# Tuning a minibinder for a bacterial RNase H domain

The target is a bacterial RNase H type-1 domain-containing protein.

Target sequence: MKPRFTISADGGARGNPGPAALGYVIRDSEGKLVKALGEAIGETTNNVAEYRAAVAALKKLKALIGTIRARETEVEVRMDSELVTRHMNRQYKIRDAKLVPLFIELWNATQDYGAVRFHHVPRSDNREADQLVNEALDRPQGNIAI

Starting binder sequence: QNFGFNIETENDKIAYEYLLDFSEVLLEMVKNGEDPENAKEAYEAIAAFYKKFLKYDDFDAFLDDLANR

Predicted complex (target, then binder):
Amino acid sequence: MKPRFTISADGGARGNPGPAALGYVIRDSEGKLVKALGEAIGETTNNVAEYRAAVAALKKLKALIGTIRARETEVEVRMDSELVTRHMNRQYKIRDAKLVPLFIELWNATQDYGAVRFHHVPRSDNREADQLVNEALDRPQGNIAI
Amino acid sequence: QNFGFNIETENDKIAYEYLLDFSEVLLEMVKNGEDPENAKEAYEAIAAFYKKFLKYDDFDAFLDDLANR
């Protein structure tokens, strides 16, 4: 099955834990931009932010294309998080109980699709999503000091 | 032993293996007396995940069986 959409996802915190954000870019099979988003998510850890980014992107894509089309759709998710990609590719046992609910949420989101594949990429190949994270963190927030 | 779960597809087998891994993480956390808020959140998430595979009506009974293996 060829991927119908590609998602580049990233999450990060300034401090671990610290102010955190998620970012994602969704492109179709022709490389056309479908959606890009950066969003502050409050105080948390890098790994939590990475999980939340993948979840947010998959939920957004489903909202855009609908449940029926999602069931027929192959998605590639590209992340520079080795932990998330290894968890989702069954290459790593989950040892942190804090991540269990997030893994379950991500796994459930993948079940809405015909197939979802996770591909680890170097940070230099995930710049669009990384930029959205940094832009969200640089934006003044009600709870974040200016 | 599959604890009576209905495992029909490869995806069911994968989900069952994750259920076992998550339950072991939860049981270890409880055994060590770690972080009761995170233990509660993990319990609730795993219990909801478990319901997809219900042959048992009681997730606590499943955890007891697993802990005594």
């Amino acid at each position: 099955m060829k991927p119908r959409f590609t998602i580049s996802a990233d999450g990060g915190a300034r401090g671990n834990p610290g102010p955190a954000a998620l970012g994602y870019v969704i492109r179709d099979s022709e490389g056309k931009l479908v959606k890009a988003l950066g969003e502050a998510i409050g105080e948390t850890t890098n790994n939590v932010a990475e999980y939340r980014a993948a979840v947010a992107a998959l939920k957004k894509l489903k909202a855009l294309i609908g449940t029926i089309r999602a069931r027929e759709t192959e998605v590639e998710v590209r992340m520079d998080s080795e932990l998330v990609t290894r968890h989702m590719n069954r290459q790593y046992k989950i040892r942190d109980a804090k991540l269990v609910p997030l893994f379950i949420e991500l796994w459930n989101a993948t079940q809405d699709y015909g197939a979802v594949r996770f591909h680890h990429v170097p940070r230099s190949d995930n710049r669009e999503a990384d930029q959205l994270v940094n832009e969200a963190l640089d934006r003044p927030q009600g709870n974040i000091a200016i | 032993q599959n604890f009576g779960f209905n495992i029909e597809t490869e995806n069911d087998k994968i989900a069952y293996e994750y259920l076992l891994d998550f339950s072991e993480v939860l049981l270890e956390m409880v055994k060590n007396g770690e972080d009761p808020e995170n233990a509660k959140e993990a319990y609730e998430a795993i219990a909801a995940f478990y319901k997809k595979f219900l042959k048992y009506d009681d997730f606590d009974a499943f955890l007891d069986d697993l802990a005594n293996r």

Every structure and binding outcome here was predicted by computer, and none was measured in the lab.

1. Phe22Ala, in the binder's first helix, scored below the starting sequence, which remained the working design. Phe22 had rested against a hydrophobic cluster formed by the target's Ile94, Val100, Phe103 and Ile104. With alanine, the binder could not be placed reliably, probably because a lone methyl group is too small to cover that patch.

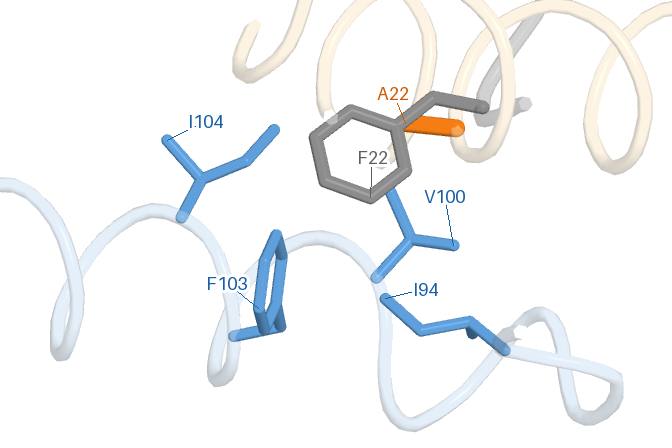
Phe22Ala, with the old side chain in gray, the new one in orange, and target residues Ile94, Val100, Phe103 and Ile104 in blue. Dashes in these pictures mark polar contacts in a single prediction; the description keeps to bonds found in a majority of the models.

2. Ala42Lys and Ile46Ala, both in the second helix, sent computed binding sharply down and were dropped. Ala42 had only grazed the target's Ala97 and Pro101, while Ile46 had leaned on its Val100. The mutant gave no dependable model of the complex. Crowding by the long, charged lysine or loss of the isoleucine's nonpolar bulk could each be responsible.

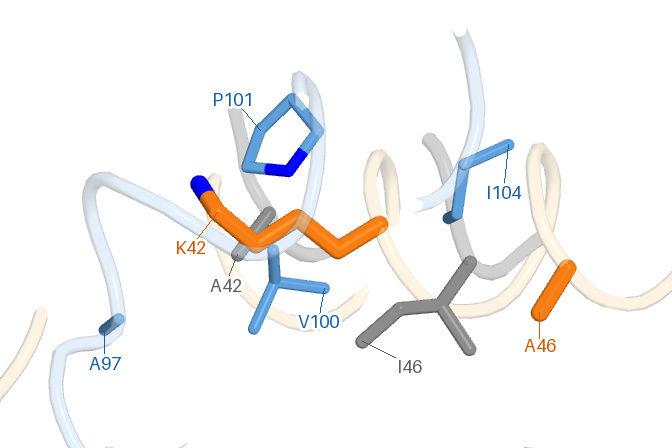
Ala42Lys and Ile46Ala beside target residues Ala97, Val100, Pro101 and Ile104.

3. Leu20Val and Phe22Leu, in the first helix, scored about level with the working design and were not kept. Position 20 had no lasting contact with the target in either form. Leu22 reached the same hydrophobic cluster as the phenylalanine, and the binder's Ala42 settled against target Val100.

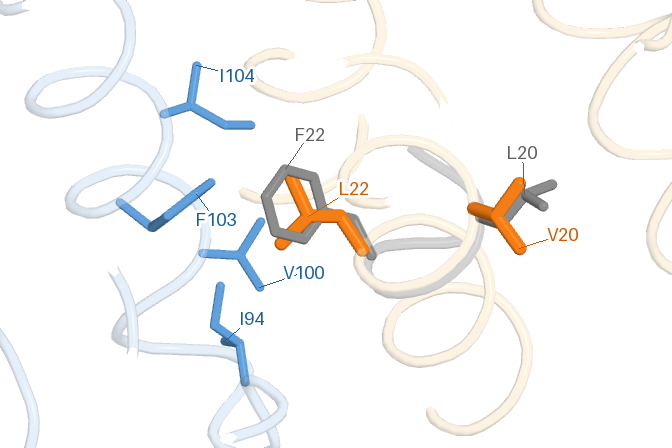
Leu20Val and Phe22Leu, shown with target residues Ile94, Val100, Phe103 and Ile104.

4. Phe22Leu alone outperformed the working design in silico and replaced it. Leucine again met the target's Ile94, Val100, Phe103 and Ile104. Binder Ala42 gained contact with Val100, and binder Ile14 took over from Ala15 against target Trp107. A smaller but still hydrophobic side chain may let the helices seat better. The comparison with design 3 suggests that Leu20Val had cancelled this benefit, though the contacts do not show how.

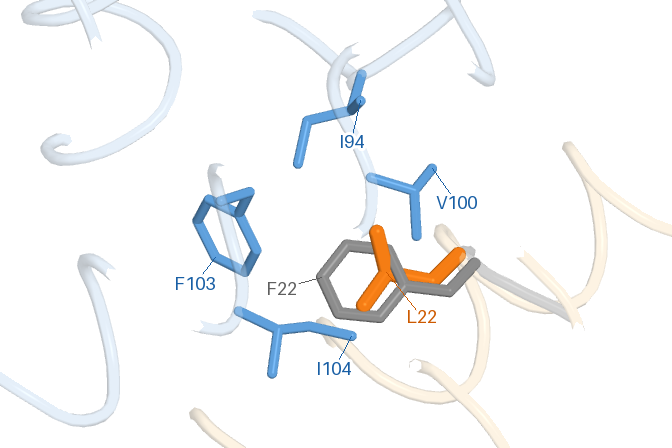
Phe22Leu among target residues Ile94, Val100, Phe103 and Ile104.

5. Asn38Thr, in the second helix, was favored by the calculation and carried forward. The asparagine had just brushed the target's Lys98, whereas threonine lay against both Ala97 and Lys98. Its branched side chain carries a methyl group, which plausibly suits an alanine and the hydrocarbon stem of a lysine better than a polar amide does.

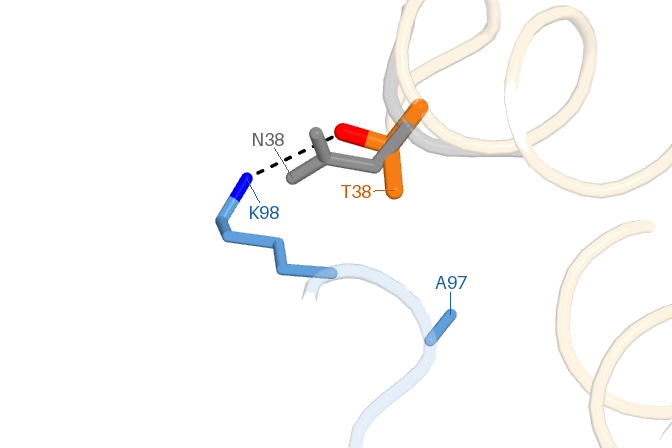
Asn38Thr next to target residues Ala97 and Lys98.

6. Val25Asp, in the first helix, scored far below the working design and was discarded. Valine had contacted the target's Arg95 and Ala97. Aspartate instead formed a salt bridge with target Lys93 and a hydrogen bond to the backbone of Ile94. Elsewhere, binder Asn11 and Tyr18 lost their hydrogen bonds to the target, and binder Glu34 came near the like-charged target Asp96. Satisfying the short carboxylate may have pulled the wider interface out of position.

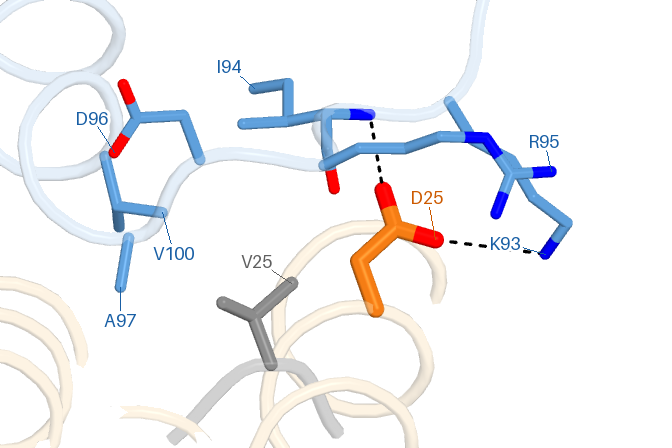
Val25Asp with target residues Lys93, Ile94, Arg95, Asp96 and Ala97.

7. Ala45Leu and Phe49Thr, in the second helix, underperformed in silico, so the working design stood. Leu45 kept alanine's contact with target Pro101 and added Ile104, while Thr49 touched the target's Ile104 and Trp107 as the phenylalanine had. Despite some new contacts elsewhere, binder Thr38 came away from target Ala97 and Lys98, and Val25 from target Arg95. Extra bulk at 45 may have propped the helix away, or threonine may have been a poor substitute for an aromatic ring; the pair cannot separate these effects.

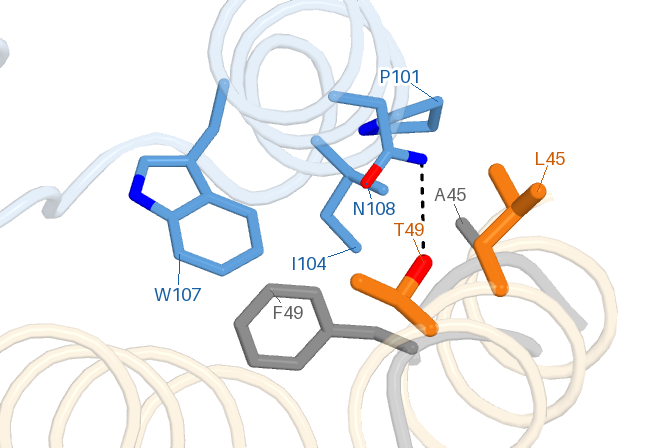
Ala45Leu and Phe49Thr near target residues Pro101, Ile104, Trp107 and Asn108.

8. With Tyr18Ile in the first helix and Phe53Tyr in the second, computed binding went up, and both joined the working design. Ile18 held on to the target's Phe103 and Trp107 but gave up tyrosine's contact with Arg90 and its hydrogen bond to the His87 backbone. Phe53 had made no consistent contact, whereas Tyr53 lay against target Trp107 and Gln111 and hydrogen-bonded to Asn108. That new anchor may have outweighed several losses, including binder Asn11's hydrogen bond to Gln111, but neither mutation was tested alone.

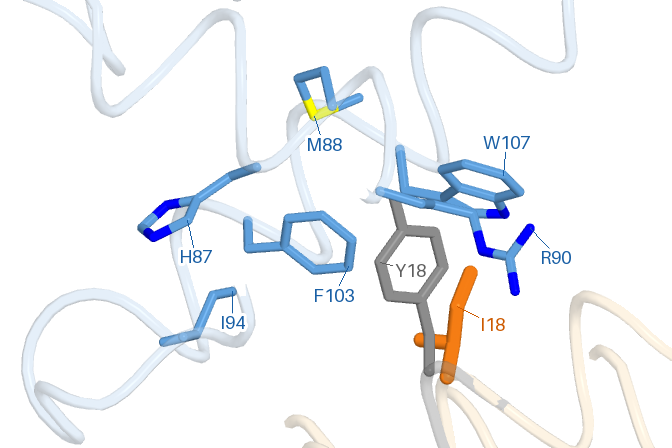
Tyr18Ile with target residues His87, Arg90, Phe103 and Trp107.

9. Leu22His, in the first helix, left computed binding essentially unchanged, and leucine stayed. Both side chains touched the target's Val100 and Phe103, with histidine trading Ile104 for Ile94. Its ring, although more polar, probably supplied enough bulk to cover a patch that alanine could not.

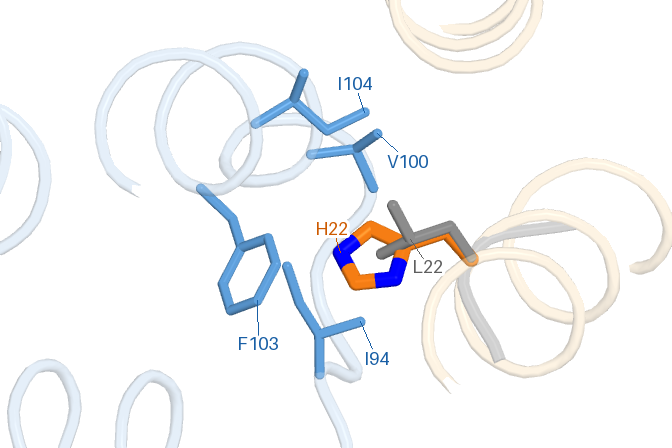
Leu22His among target residues Ile94, Val100, Phe103 and Ile104.

10. Ala42Phe, in the second helix, was strongly disfavored by the calculation and set aside. Alanine had sat against target Val100, but the ring lay on Ala97 and Pro101 instead. The binder's Thr38 lost its hold on Ala97 and Lys98, and its Ala45 lost Pro101. A large side chain here seems to wedge the two surfaces apart, which would also fit the result for the pair containing Ala42Lys.

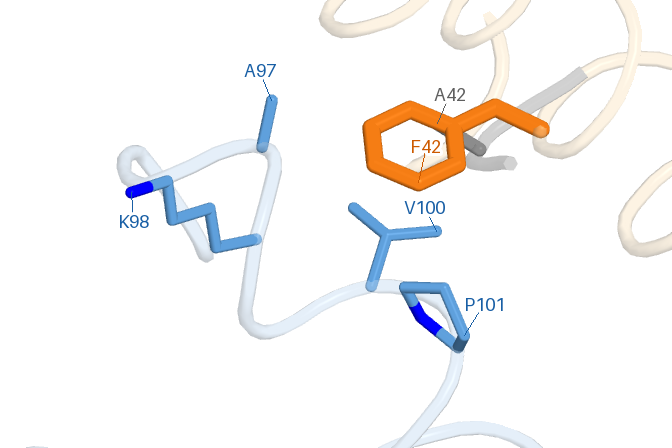
Ala42Phe beside target residues Ala97, Lys98, Val100 and Pro101.

11. Tyr50Val, in the second helix, scored above the working design and was adopted. Neither residue engaged the target consistently, and the only new contact was between binder Val25 and target Val100. An indirect effect on how the binder's helices fit together is possible, but the contacts do not settle the cause.

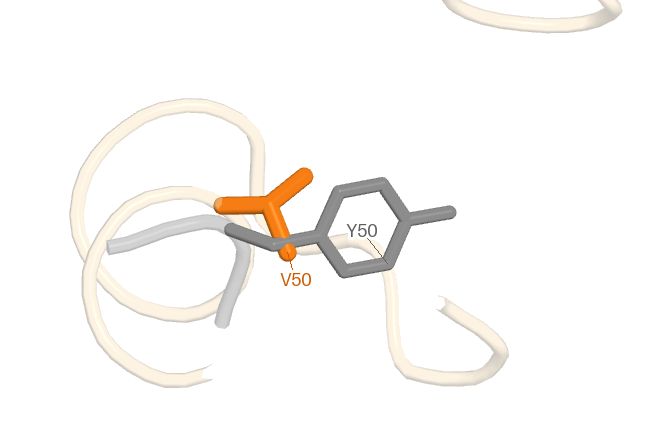
Tyr50Val, with no target residue close enough to be drawn.

12. Ala45Ser, in the second helix, made little difference to predicted binding and was not retained. Serine rested on target Pro101 just as alanine had. The two are similar in size, and the added hydroxyl was apparently tolerated without contributing anything.

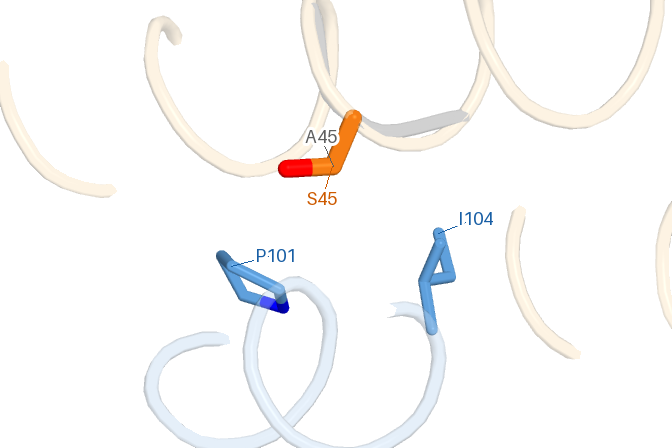
Ala45Ser near target residues Pro101 and Ile104.

13. Met29His in the first helix and Asp65Trp in the third together outperformed the working design in silico, and both were kept. Histidine touched target Ala97 as methionine had, and position 65 had no stable contact before or after. The contacts therefore leave the gain unexplained, and it cannot be assigned to either mutation.

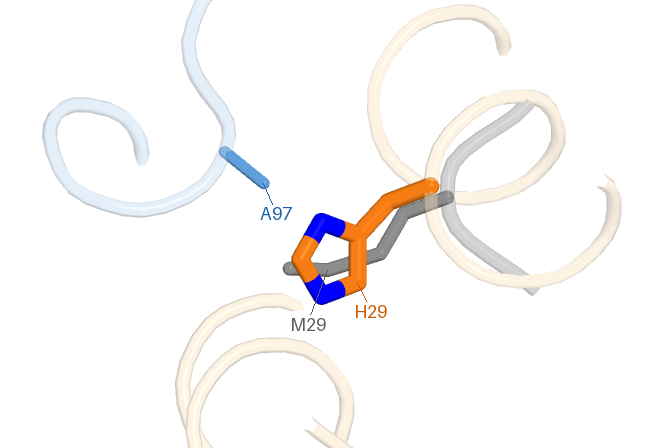
Met29His next to target residue Ala97.

14. Val25Glu, in the first helix, scored on a par with the working design, which kept its valine. Valine had touched the target's Arg95, Ala97 and Val100. Glutamate ran along Ile94 through Ala97 and hydrogen-bonded to the backbone of Asp96 and Ala97, while binder Asp21 lost its salt bridge to target Lys93. Negative charge alone thus seems unlikely to explain design 6. Glutamate's extra carbon may let it reach polar partners more easily, though the rest of the binder had also changed since then.

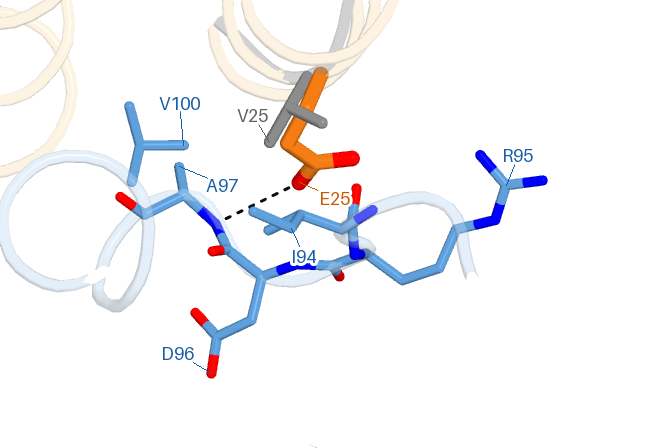
Val25Glu with target residues Ile94, Arg95, Asp96, Ala97 and Val100.

15. Glu17Ile, in the first helix, was neither favored nor disfavored by the calculation, and glutamate remained. A salt bridge with target Arg90 gave way to a glancing touch. That ion pair seems to have contributed little, as is common when water competes for both charges.

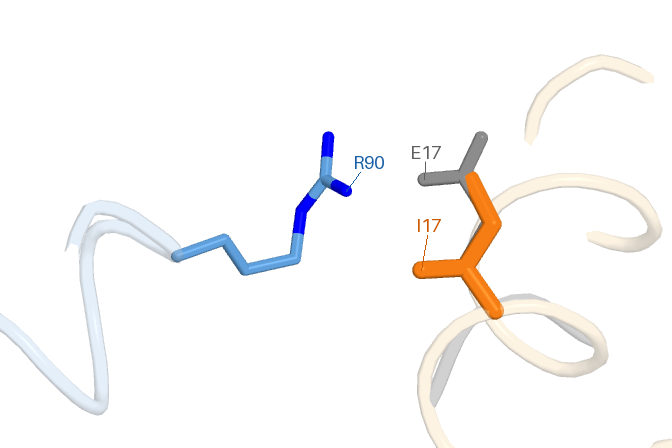
Glu17Ile beside target residue Arg90.

16. With Val25Ala in the first helix and Thr38Val in the second, computed binding held steady, and neither was taken forward. Ala25 kept target Arg95 but no longer reached Ala97 or Val100, and the salt bridge from binder Asp21 to target Lys93 disappeared. Val38, close to threonine in shape, preserved the contacts with target Ala97 and Lys98. Both mutations may have been neutral, or one may have offset the other.

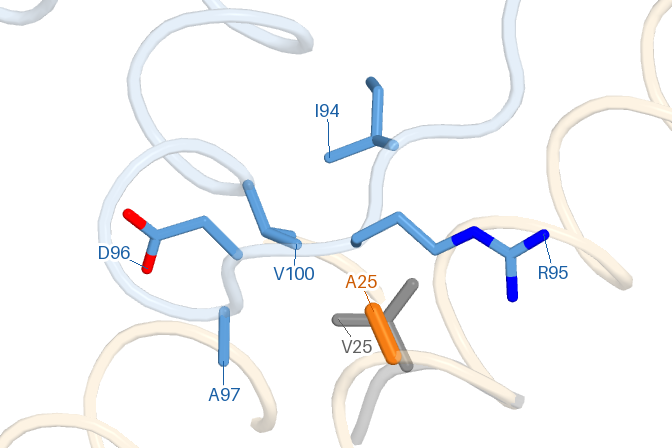
Val25Ala with target residues Ile94, Arg95, Asp96, Ala97 and Val100.

17. Glu41Lys, in the second helix, roughly tied with the working design in silico and was left out. Either side chain only skimmed target Pro101, so the reversed charge probably had no close partner on the target to attract or repel.

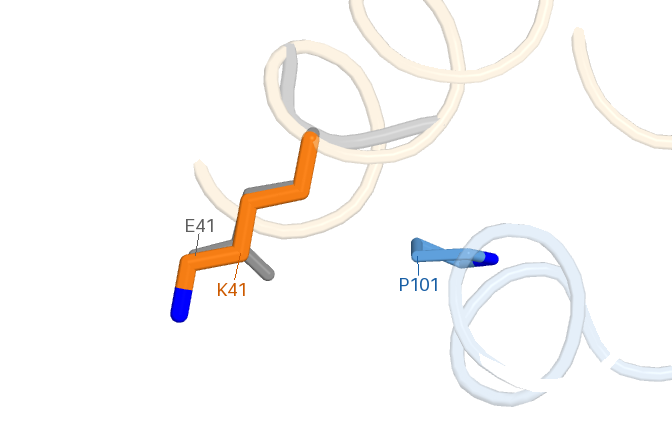
Glu41Lys near target residue Pro101.

The best overall was design 13, which carried Tyr18Ile, Phe22Leu, Met29His, Asn38Thr, Tyr50Val, Phe53Tyr and Asp65Trp. It scored far above the starting binder, and its interface was predicted with confidence.

Final binder sequence: QNFGFNIETENDKIAYEILLDLSEVLLEHVKNGEDPETAKEAYEAIAAFVKKYLKYDDFDAFLDWLANR

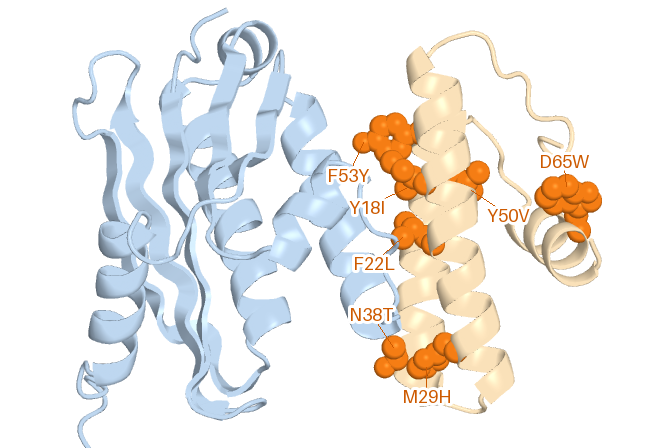
The whole final complex, with the target in pale blue, the binder in pale orange, and side chains that differ from the start as orange spheres.

The predictions favor a binder that lays two helices over the target's nonpolar helical face, from Ala97 through Val100, Pro101, Phe103 and Ile104 to Trp107. At the center, binder position 22 did best with a medium-sized hydrophobic leucine, with histidine comparable, phenylalanine lower and alanine lower still. Around it, the binder's Ile46 covers Val100, while its Ile14, Ile18, Phe49 and Tyr53 gather around Trp107, with Tyr53 also hydrogen-bonding to target Asn108.

Where the second helix passes the target's Ala97 to Pro101, the predictions favor compact side chains: a small branched residue such as threonine at 38, alanine at 42, and alanine or serine at 45. Positions 17 and 41 tolerated changes in charge, and position 25 accepted valine or glutamate, as well as alanine alongside Thr38Val. The calculations argue against bulk at 42, aspartate at 25 and alanine at 22. Less certainly, since these came only in pairs, they also argue against enlarging Ala45 or shrinking Ile46 or Phe49. On this target, a close fit appears to matter more for predicted binding than any single salt bridge.